# Designing a minibinder for a rhodanese domain-containing protein

A methionine flanked by lysines stands out on a helix of the target, a bacterial rhodanese domain-containing protein. It offers a hydrophobic foothold in a site rich in charged side chains.

Target sequence: MAHSQRFLDLCNEARKVVKECSCDDVKQWQDEGKQFVLVDVREESEWAASRISGAEYMGRGIIERDLEGKYPALDTCIVLYCGGGYRSALSAEFIQRMGYTDVISMDGGFREWKMKSYPISK

Starting binder, 92 residues: QSEADREFRNAKYEFIDRVYDASPELTDEQYRALGEFIEAVKKGDKKAMKKALKAIEKNEKNPMEIPEDAVKDFIEAHKEYRRKKKEEKAAQ

Here is the predicted structure of the unmutated complex.
């Protein structure tokens, strides 16, 4: 389903103020043992079906409420992903507003991760 | 990242969305072949493009048809991207 123009405009504005990375960047960081948290912001049903290996779940509906309780250090490197990189850009913007200074949205999301045959958990 | 890069990124994701709309439960093999198709378009490798499309559409577990206009639109978007990148390089 094509995204509405209003949704695209909203996400593109967020992308101007959030950091992004590629799926290749995340895979390389995992291989190198970089210290970061990979967070799936999709819906619980999407997470239950499959997810990026090494990710943890904090959906868009709960992440602002729960993040600080688990990761109180505001300089924690947090990489967010969703299905395609749109929802995670929105979440990254809000997390930055909470004071997190090293928040990154993974462009391409889970769909591109699968297209690259990178590791997933089921 | 230039405006041309962002436009092509968006066209790629629109193409992926249209494939997903045609068959929302792609197999792992179809995901891999979709990635191969996108790379083949970026390289202009028509033989690899045809091979990848066949692998997606003739998947034994999930046969499907990618809309021809989705494929055409993505290829045209890549041609436009190449044109804009050439213009950017010439202006440096």
């Amino acid at each position: 389903m094509a995204h509405s123009q209003r949704f695209l405009d909203l996400c593109n504005e967020a992308r101007k103020v959030v950091k992004e990375c590629s799926c290749d960047d995340v895979k390389q960081w995992q291989d190198e043992g970089k210290q970061f948290v990979l967070v799936d912001v999709r819906e619980e049903s999407e997470w239950a079906a499959s997810r990026i290996s090494g990710a943890e779940y904090m959906g868009r509906g709960i992440i602002e409420r729960d993040l600080e309780g688990k990761y109180p250090a505001l300089d924690t490197c947090i990489v967010l992903y969703c299905g395609g990189g749109y929802r995670s850009a929105l979440s990254a913007e809000f997390i930055q507003r909470m004071g997190y200074t090293d928040v990154i949205s993974m462009d391409g999301g889970f769909r591109e991760w699968k297209m690259k045959s990178y590791p997933i958990s089921k | 990242q230039s405006e041309a890069d962002r436009e092509f990124r968006n066209a790629k994701y629109e193409f992926i969305d249209r494939v997903y709309d045609a068959s929302p439960e792609l197999t792992d093999e179809q995901y891999r072949a979709l990635g191969e198709f996108i790379e083949a378009v970026k390289k202009g490798d028509k033989k690899a493009m045809k091979k990848a499309l066949k692998a997606i559409e003739k998947n034994e577990k999930n046969p499907m048809e990618i809309p021809e206009d989705a494929v055409k639109d993505f290829i045209e978007a890549h041609k436009e991207y190449r044109r804009k990148k050439k213009e950017e390089k010439a202006a440096q």

Every structure and outcome here is a computer prediction, and none has been measured.

At the start, binder I16 on helix 1 joins Y31, L34 and I38 on helix 2 around that methionine, target M115. Along helix 1, binder R9 forms salt bridges with target E20 and D107, K12 with target E112, and D17 with target R111. Each trial makes substitutions in the template, the best binder so far.

## Trial 1: Q1E and A22V

Q1E with A22V is predicted to be neutral for binding, so the template stands. Neither loop position 1 nor position 22 on helix 1 keeps hold of the target, before or after substitution.

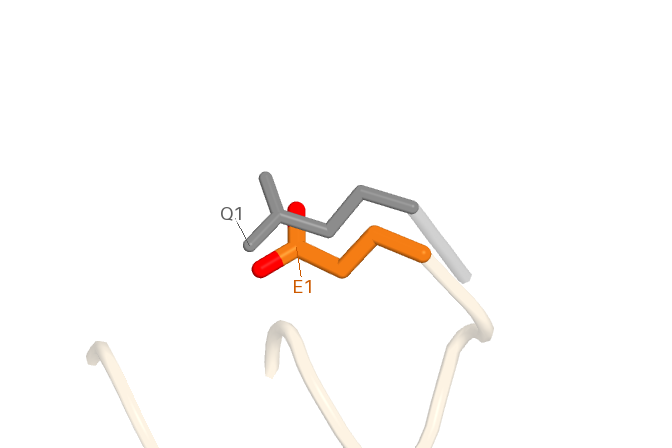
Q1E has no target residue near enough to draw; close-ups show old side chains in gray, new ones in orange and target residues in blue. Only one of the repeated predictions is pictured each time, with dashes for its possible hydrogen bonds; the discussion ignores those that don't recur across predictions.

## Trial 2: Y13E and Y31E

Computed binding strength for the Y13E and Y31E variant seems level with the template, which is kept. Position 13 gives up hydrogen bonds to target D107, G108 and E112 but gains a salt bridge to target R15. Position 31 trades packing against target R111 and M115 for a salt bridge to K114. The new charge pairs may offset the lost aromatic contacts.

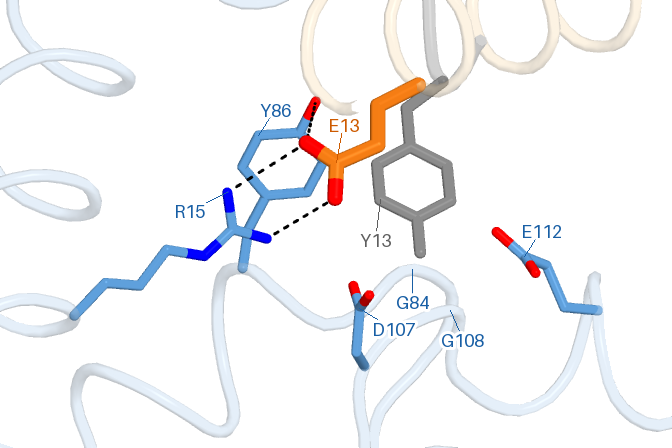
Y13E among target R15, Y86, D107 and E112.

## Trial 3: Y20G and Y31F

Versus the template, Y20G with Y31F is expected to bind about equally well, and neither is adopted. Binder Y20 only grazes target R111, so glycine has little contact to lose. Binder F31 still lies against target R111, K114 and M115, suggesting that the tyrosine's hydrogen bond to K114 is dispensable.

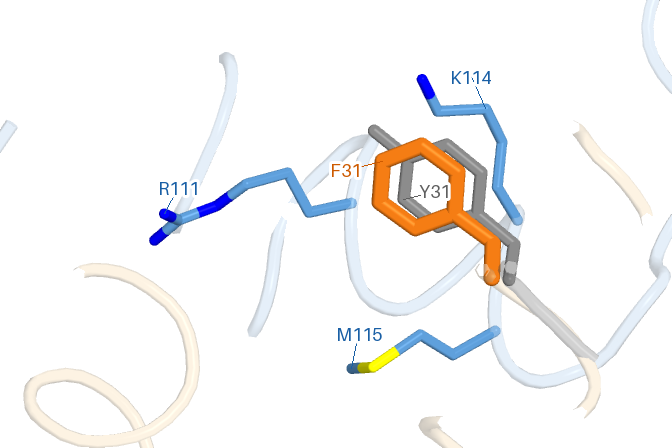
Y31F beside target R111, K114 and M115.

## Trial 4: K12I and Y20D

Introducing K12I and Y20D sharply lowers predicted affinity, and both are dropped. Isoleucine loses the salt bridge from binder K12 to target E112, while aspartate at 20, like tyrosine, only brushes target R111. The lost bridge is a plausible cause, though the pair is not separated.

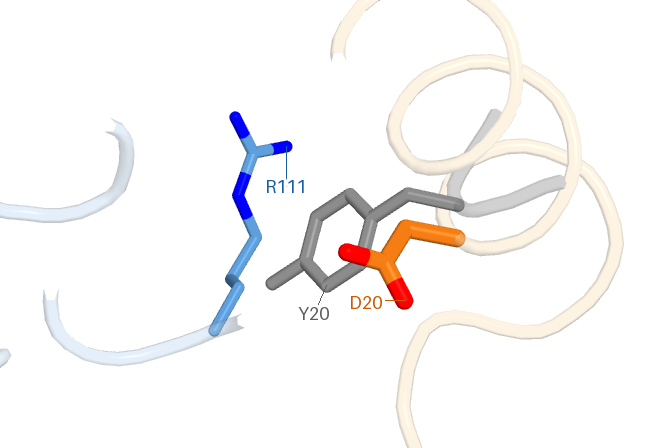
Y20D near target R111.

## Trial 5: Y13R

According to the structural model, Y13R increases binding, and it enters the template. Tyrosine rests on target Y86, D107 and G108. Arginine keeps the Y86 contact and forms salt bridges with target E20 and D107, despite lying against the positive target R15. Binder D17 also gains a hydrogen bond to target Y86. A flexible hydrogen-bond donor may fit this polar patch better than a rigid ring.

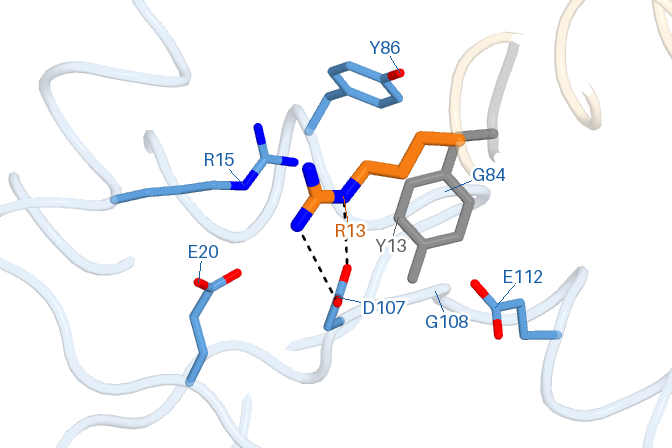
Y13R among target R15, E20, Y86 and D107.

## Trial 6: Y20E and S23N

The prediction places Y20E with S23N above the template, and both are carried forward. Binder position 20 goes from leaning on target R111 to forming a salt bridge with it, while loop position 23 has no lasting contact either way. Elsewhere, binder E39 pairs with target K116. Better charge matching may explain the gain, but neither substitution is tested alone.

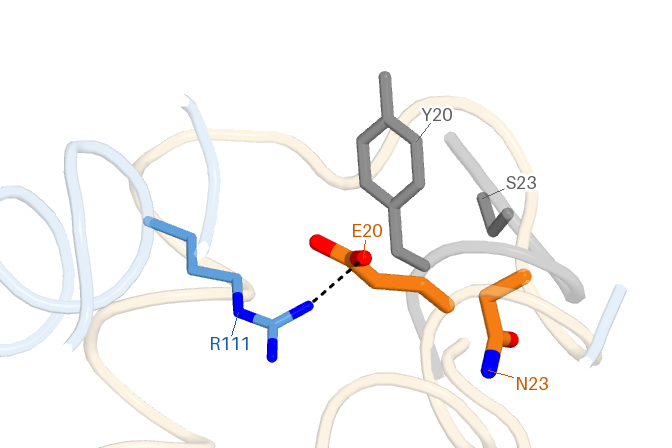
Y20E and S23N with target R111.

## Trial 7: R9L and I16F

R9L with I16F is modelled as strongly unfavorable for binding and is discarded. Leucine cannot keep the arginine's salt bridges to target E20 and D107. Phenylalanine touches target R111, E112 and M115 as isoleucine does, but binder I38 loses its contact with M115. Lost charge pairing, crowding or both could be responsible.

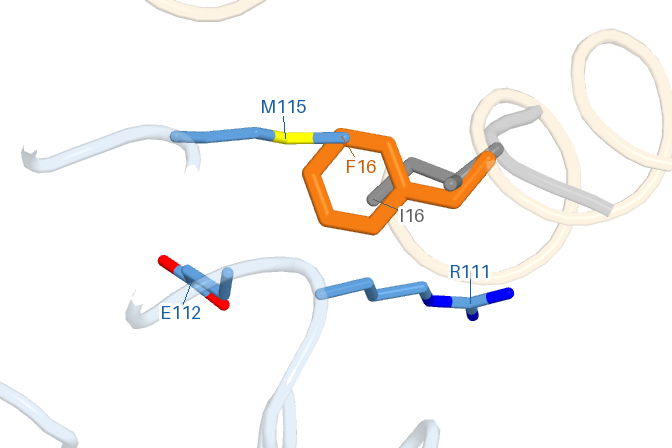
I16F against target R111, E112 and M115.

## Trial 8: D17Y

Predicted binding strength for D17Y seems far lower than for the template, so aspartate stays. Binder D17 makes a hydrogen bond to target Y86 and a salt bridge to target R111. Tyrosine lies against both and reaches target H3, but makes neither polar interaction. Its extra surface is apparently a poor replacement.

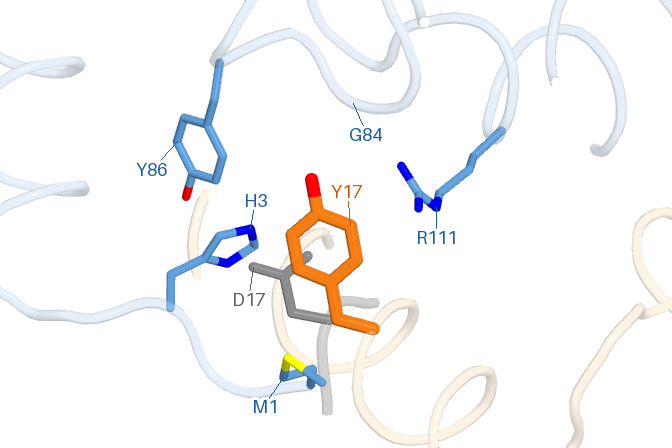
D17Y among target H3, Y86 and R111.

## Trial 9: R13Q

Versus the template, R13Q is predicted to bind about as well, and arginine is retained. Glutamine loses the salt bridge to target D107 but stays against target Y86, hydrogen-bonds to target R111 and E112, and removes a positive charge near target R15. Position 13 thus seems not to require a charge.

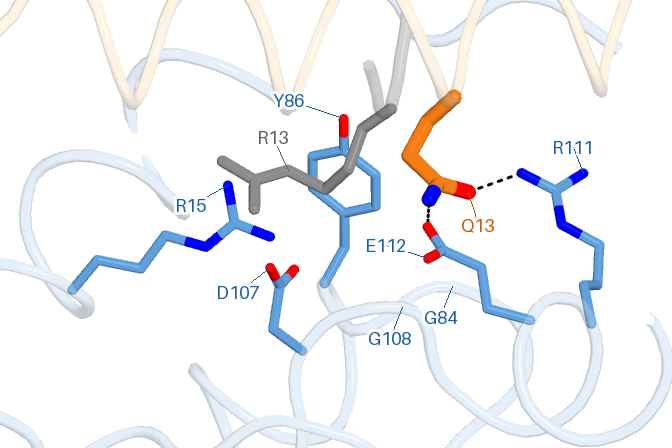
R13Q among target Y86, D107, R111 and E112.

## Trial 10: K12N and R32S

Introducing K12N and R32S greatly lowers computed affinity, leaving the template unchanged. Asparagine loses the lysine's packing and salt bridge with target E112. Position 32 on helix 2 merely skims target K114, M115 and S117 with either side chain. Together with trial 4, this points to binder K12, although both trials include another substitution.

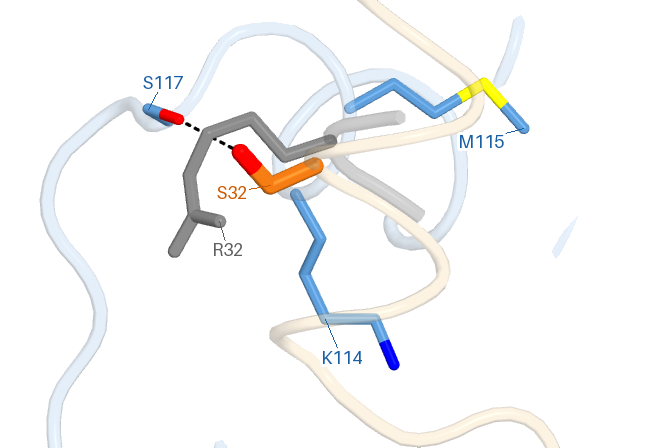
R32S near target K114, M115 and S117.

## Trial 11: D17H

In the structural model, D17H greatly decreases binding, and it is not kept. Histidine preserves the packing and hydrogen bond with target Y86 and touches target H3, but loses the salt bridge to target R111. Both replacements of binder D17 remove that bridge and add bulk, suggesting that a small acid suits this spot.

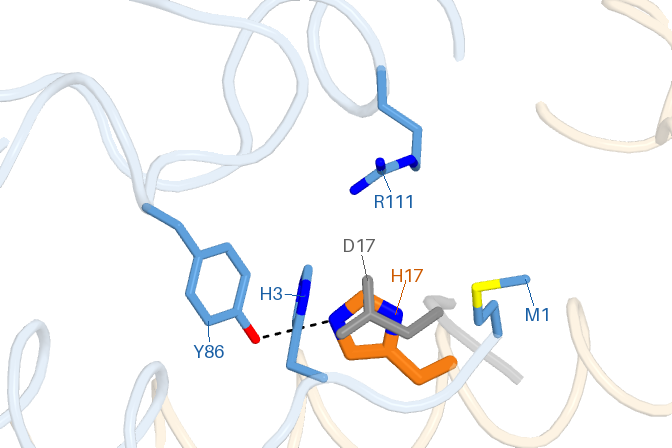
D17H among target H3, Y86 and R111.

## Trial 12: Q1E and R32V

Modelling places Q1E with R32V above the template, and the pair is adopted. The contacts do not explain the gain. Binder position 1, previously without a steady partner, now brings a like charge near target E20, and valine at 32 skirts target K114, M115 and S117 just as arginine does.

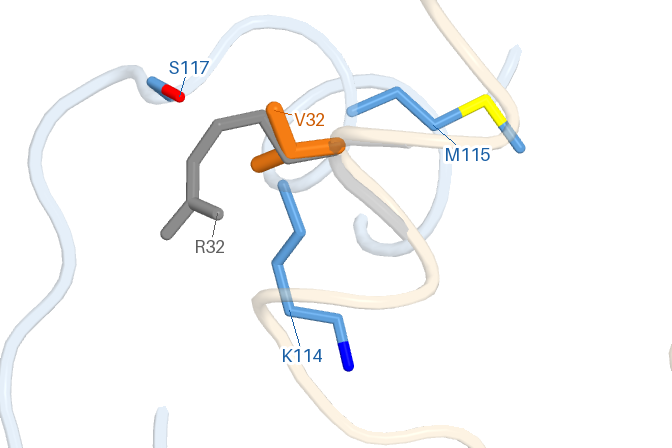
R32V near target K114, M115 and S117.

## Trial 13: R9E and D28E

R9E with D28E is predicted to be unfavorable for binding and is set aside. Reversing the charge at 9 breaks the bridges to target E20 and D107 and puts an acid beside D107. On helix 2, binder E28 keeps the aspartate's bridge to target K122 and touches target I120, but loses the bridge to target K114. Either change could contribute.

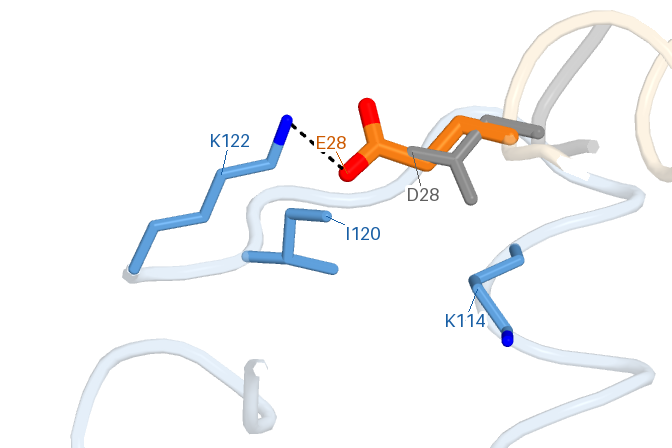
D28E beside target K114, I120 and K122.

## Trial 14: R13E and I16K

Modelled binding strength for the R13E and I16K variant seems lower than for the template, which stands. Position 13 switches its salt bridge from target D107 to R111 and sits near the acidic target E112. Lysine at 16 still lies against target R111 and M115, and replaces packing on E112 with a salt bridge. Binder D17 loses contact with target Y86, so the new pairs may come at their neighbors' expense.

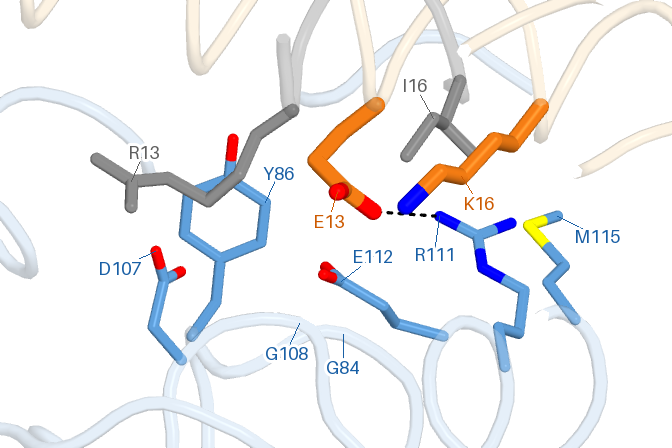
R13E and I16K among target Y86, D107, R111, E112 and M115.

## Trial 15: N10M and G35L

Versus the template, N10M with G35L is expected to bind far worse, and both are dropped. Methionine turns a glancing contact with target N12 into packing. Glycine 35 on helix 2 hardly reaches target M115, whereas leucine presses on target E112. The binder shifts on the target, and its R9 loses the bridge to target D107, perhaps because the added bulk does not fit the original arrangement.

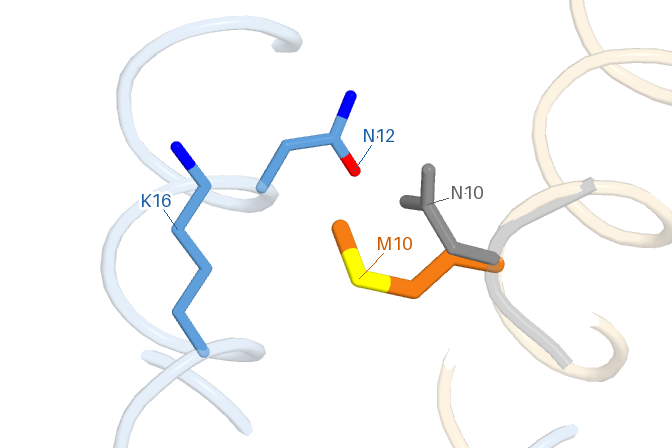
N10M near target N12 and K16, with the old binder laid onto the new pose.

## Trial 16: R13E and G35Y

The prediction places R13E with G35Y far below the template, and neither is kept. Glutamate again bridges to target R111 in place of D107. Tyrosine extends from the glycine site onto target M115 and K116, hydrogen-bonding to the latter, while binder K12 and I16 lose packing on target E112. Bulk at 35 is again suspect, but its effect is not isolated.

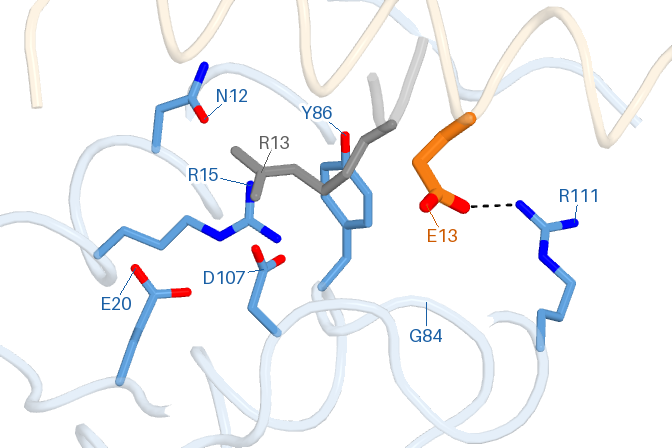
R13E among target R15, Y86, D107 and R111.

## The final design

The best design comes from trial 12 and carries Q1E, Y13R, Y20E, S23N and R32V. It is predicted to bind far better than the starting binder, and its interface is modelled with confidence.

Final sequence: ESEADREFRNAKREFIDRVEDANPELTDEQYVALGEFIEAVKKGDKKAMKKALKAIEKNEKNPMEIPEDAVKDFIEAHKEYRRKKKEEKAAQ

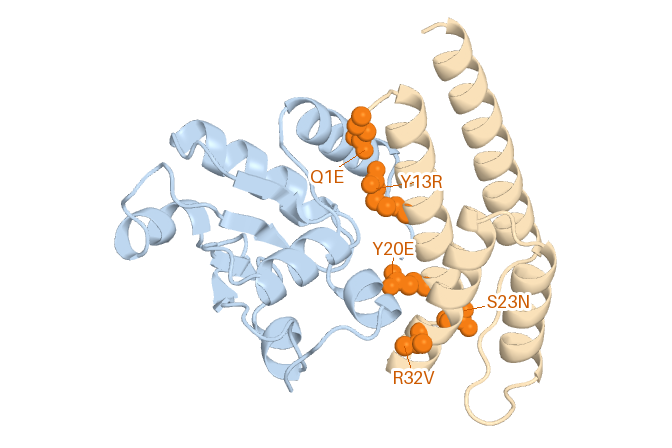
The final complex, with the target pale blue, the binder pale orange and side chains that differ from the start as orange spheres.

## What this target wants

The predictions favor matched charges along binder helix 1: R9 facing target E20 and D107, K12 facing target E112, and acids at 17 and 20 facing target R111. The case for aspartate at 17 is clearest, since it rests on single substitutions. At binder position 13, against target Y86, arginine improves on tyrosine and glutamine does about as well as arginine.

Around target M115, the favored design keeps hydrophobic binder residues I16, Y31, L34 and I38, although position 31 tolerates change and 34 and 38 are untested. Binder D28 pairs with target K114 and K122, and binder E39 with target K116.

The predictions argue against replacing binder D17 with a ring. On the weaker evidence of paired substitutions, they also disfavor removing the positive charge at 9 or 12, turning R13 into an acid, placing phenylalanine or lysine at 16, and putting a large side chain at 35.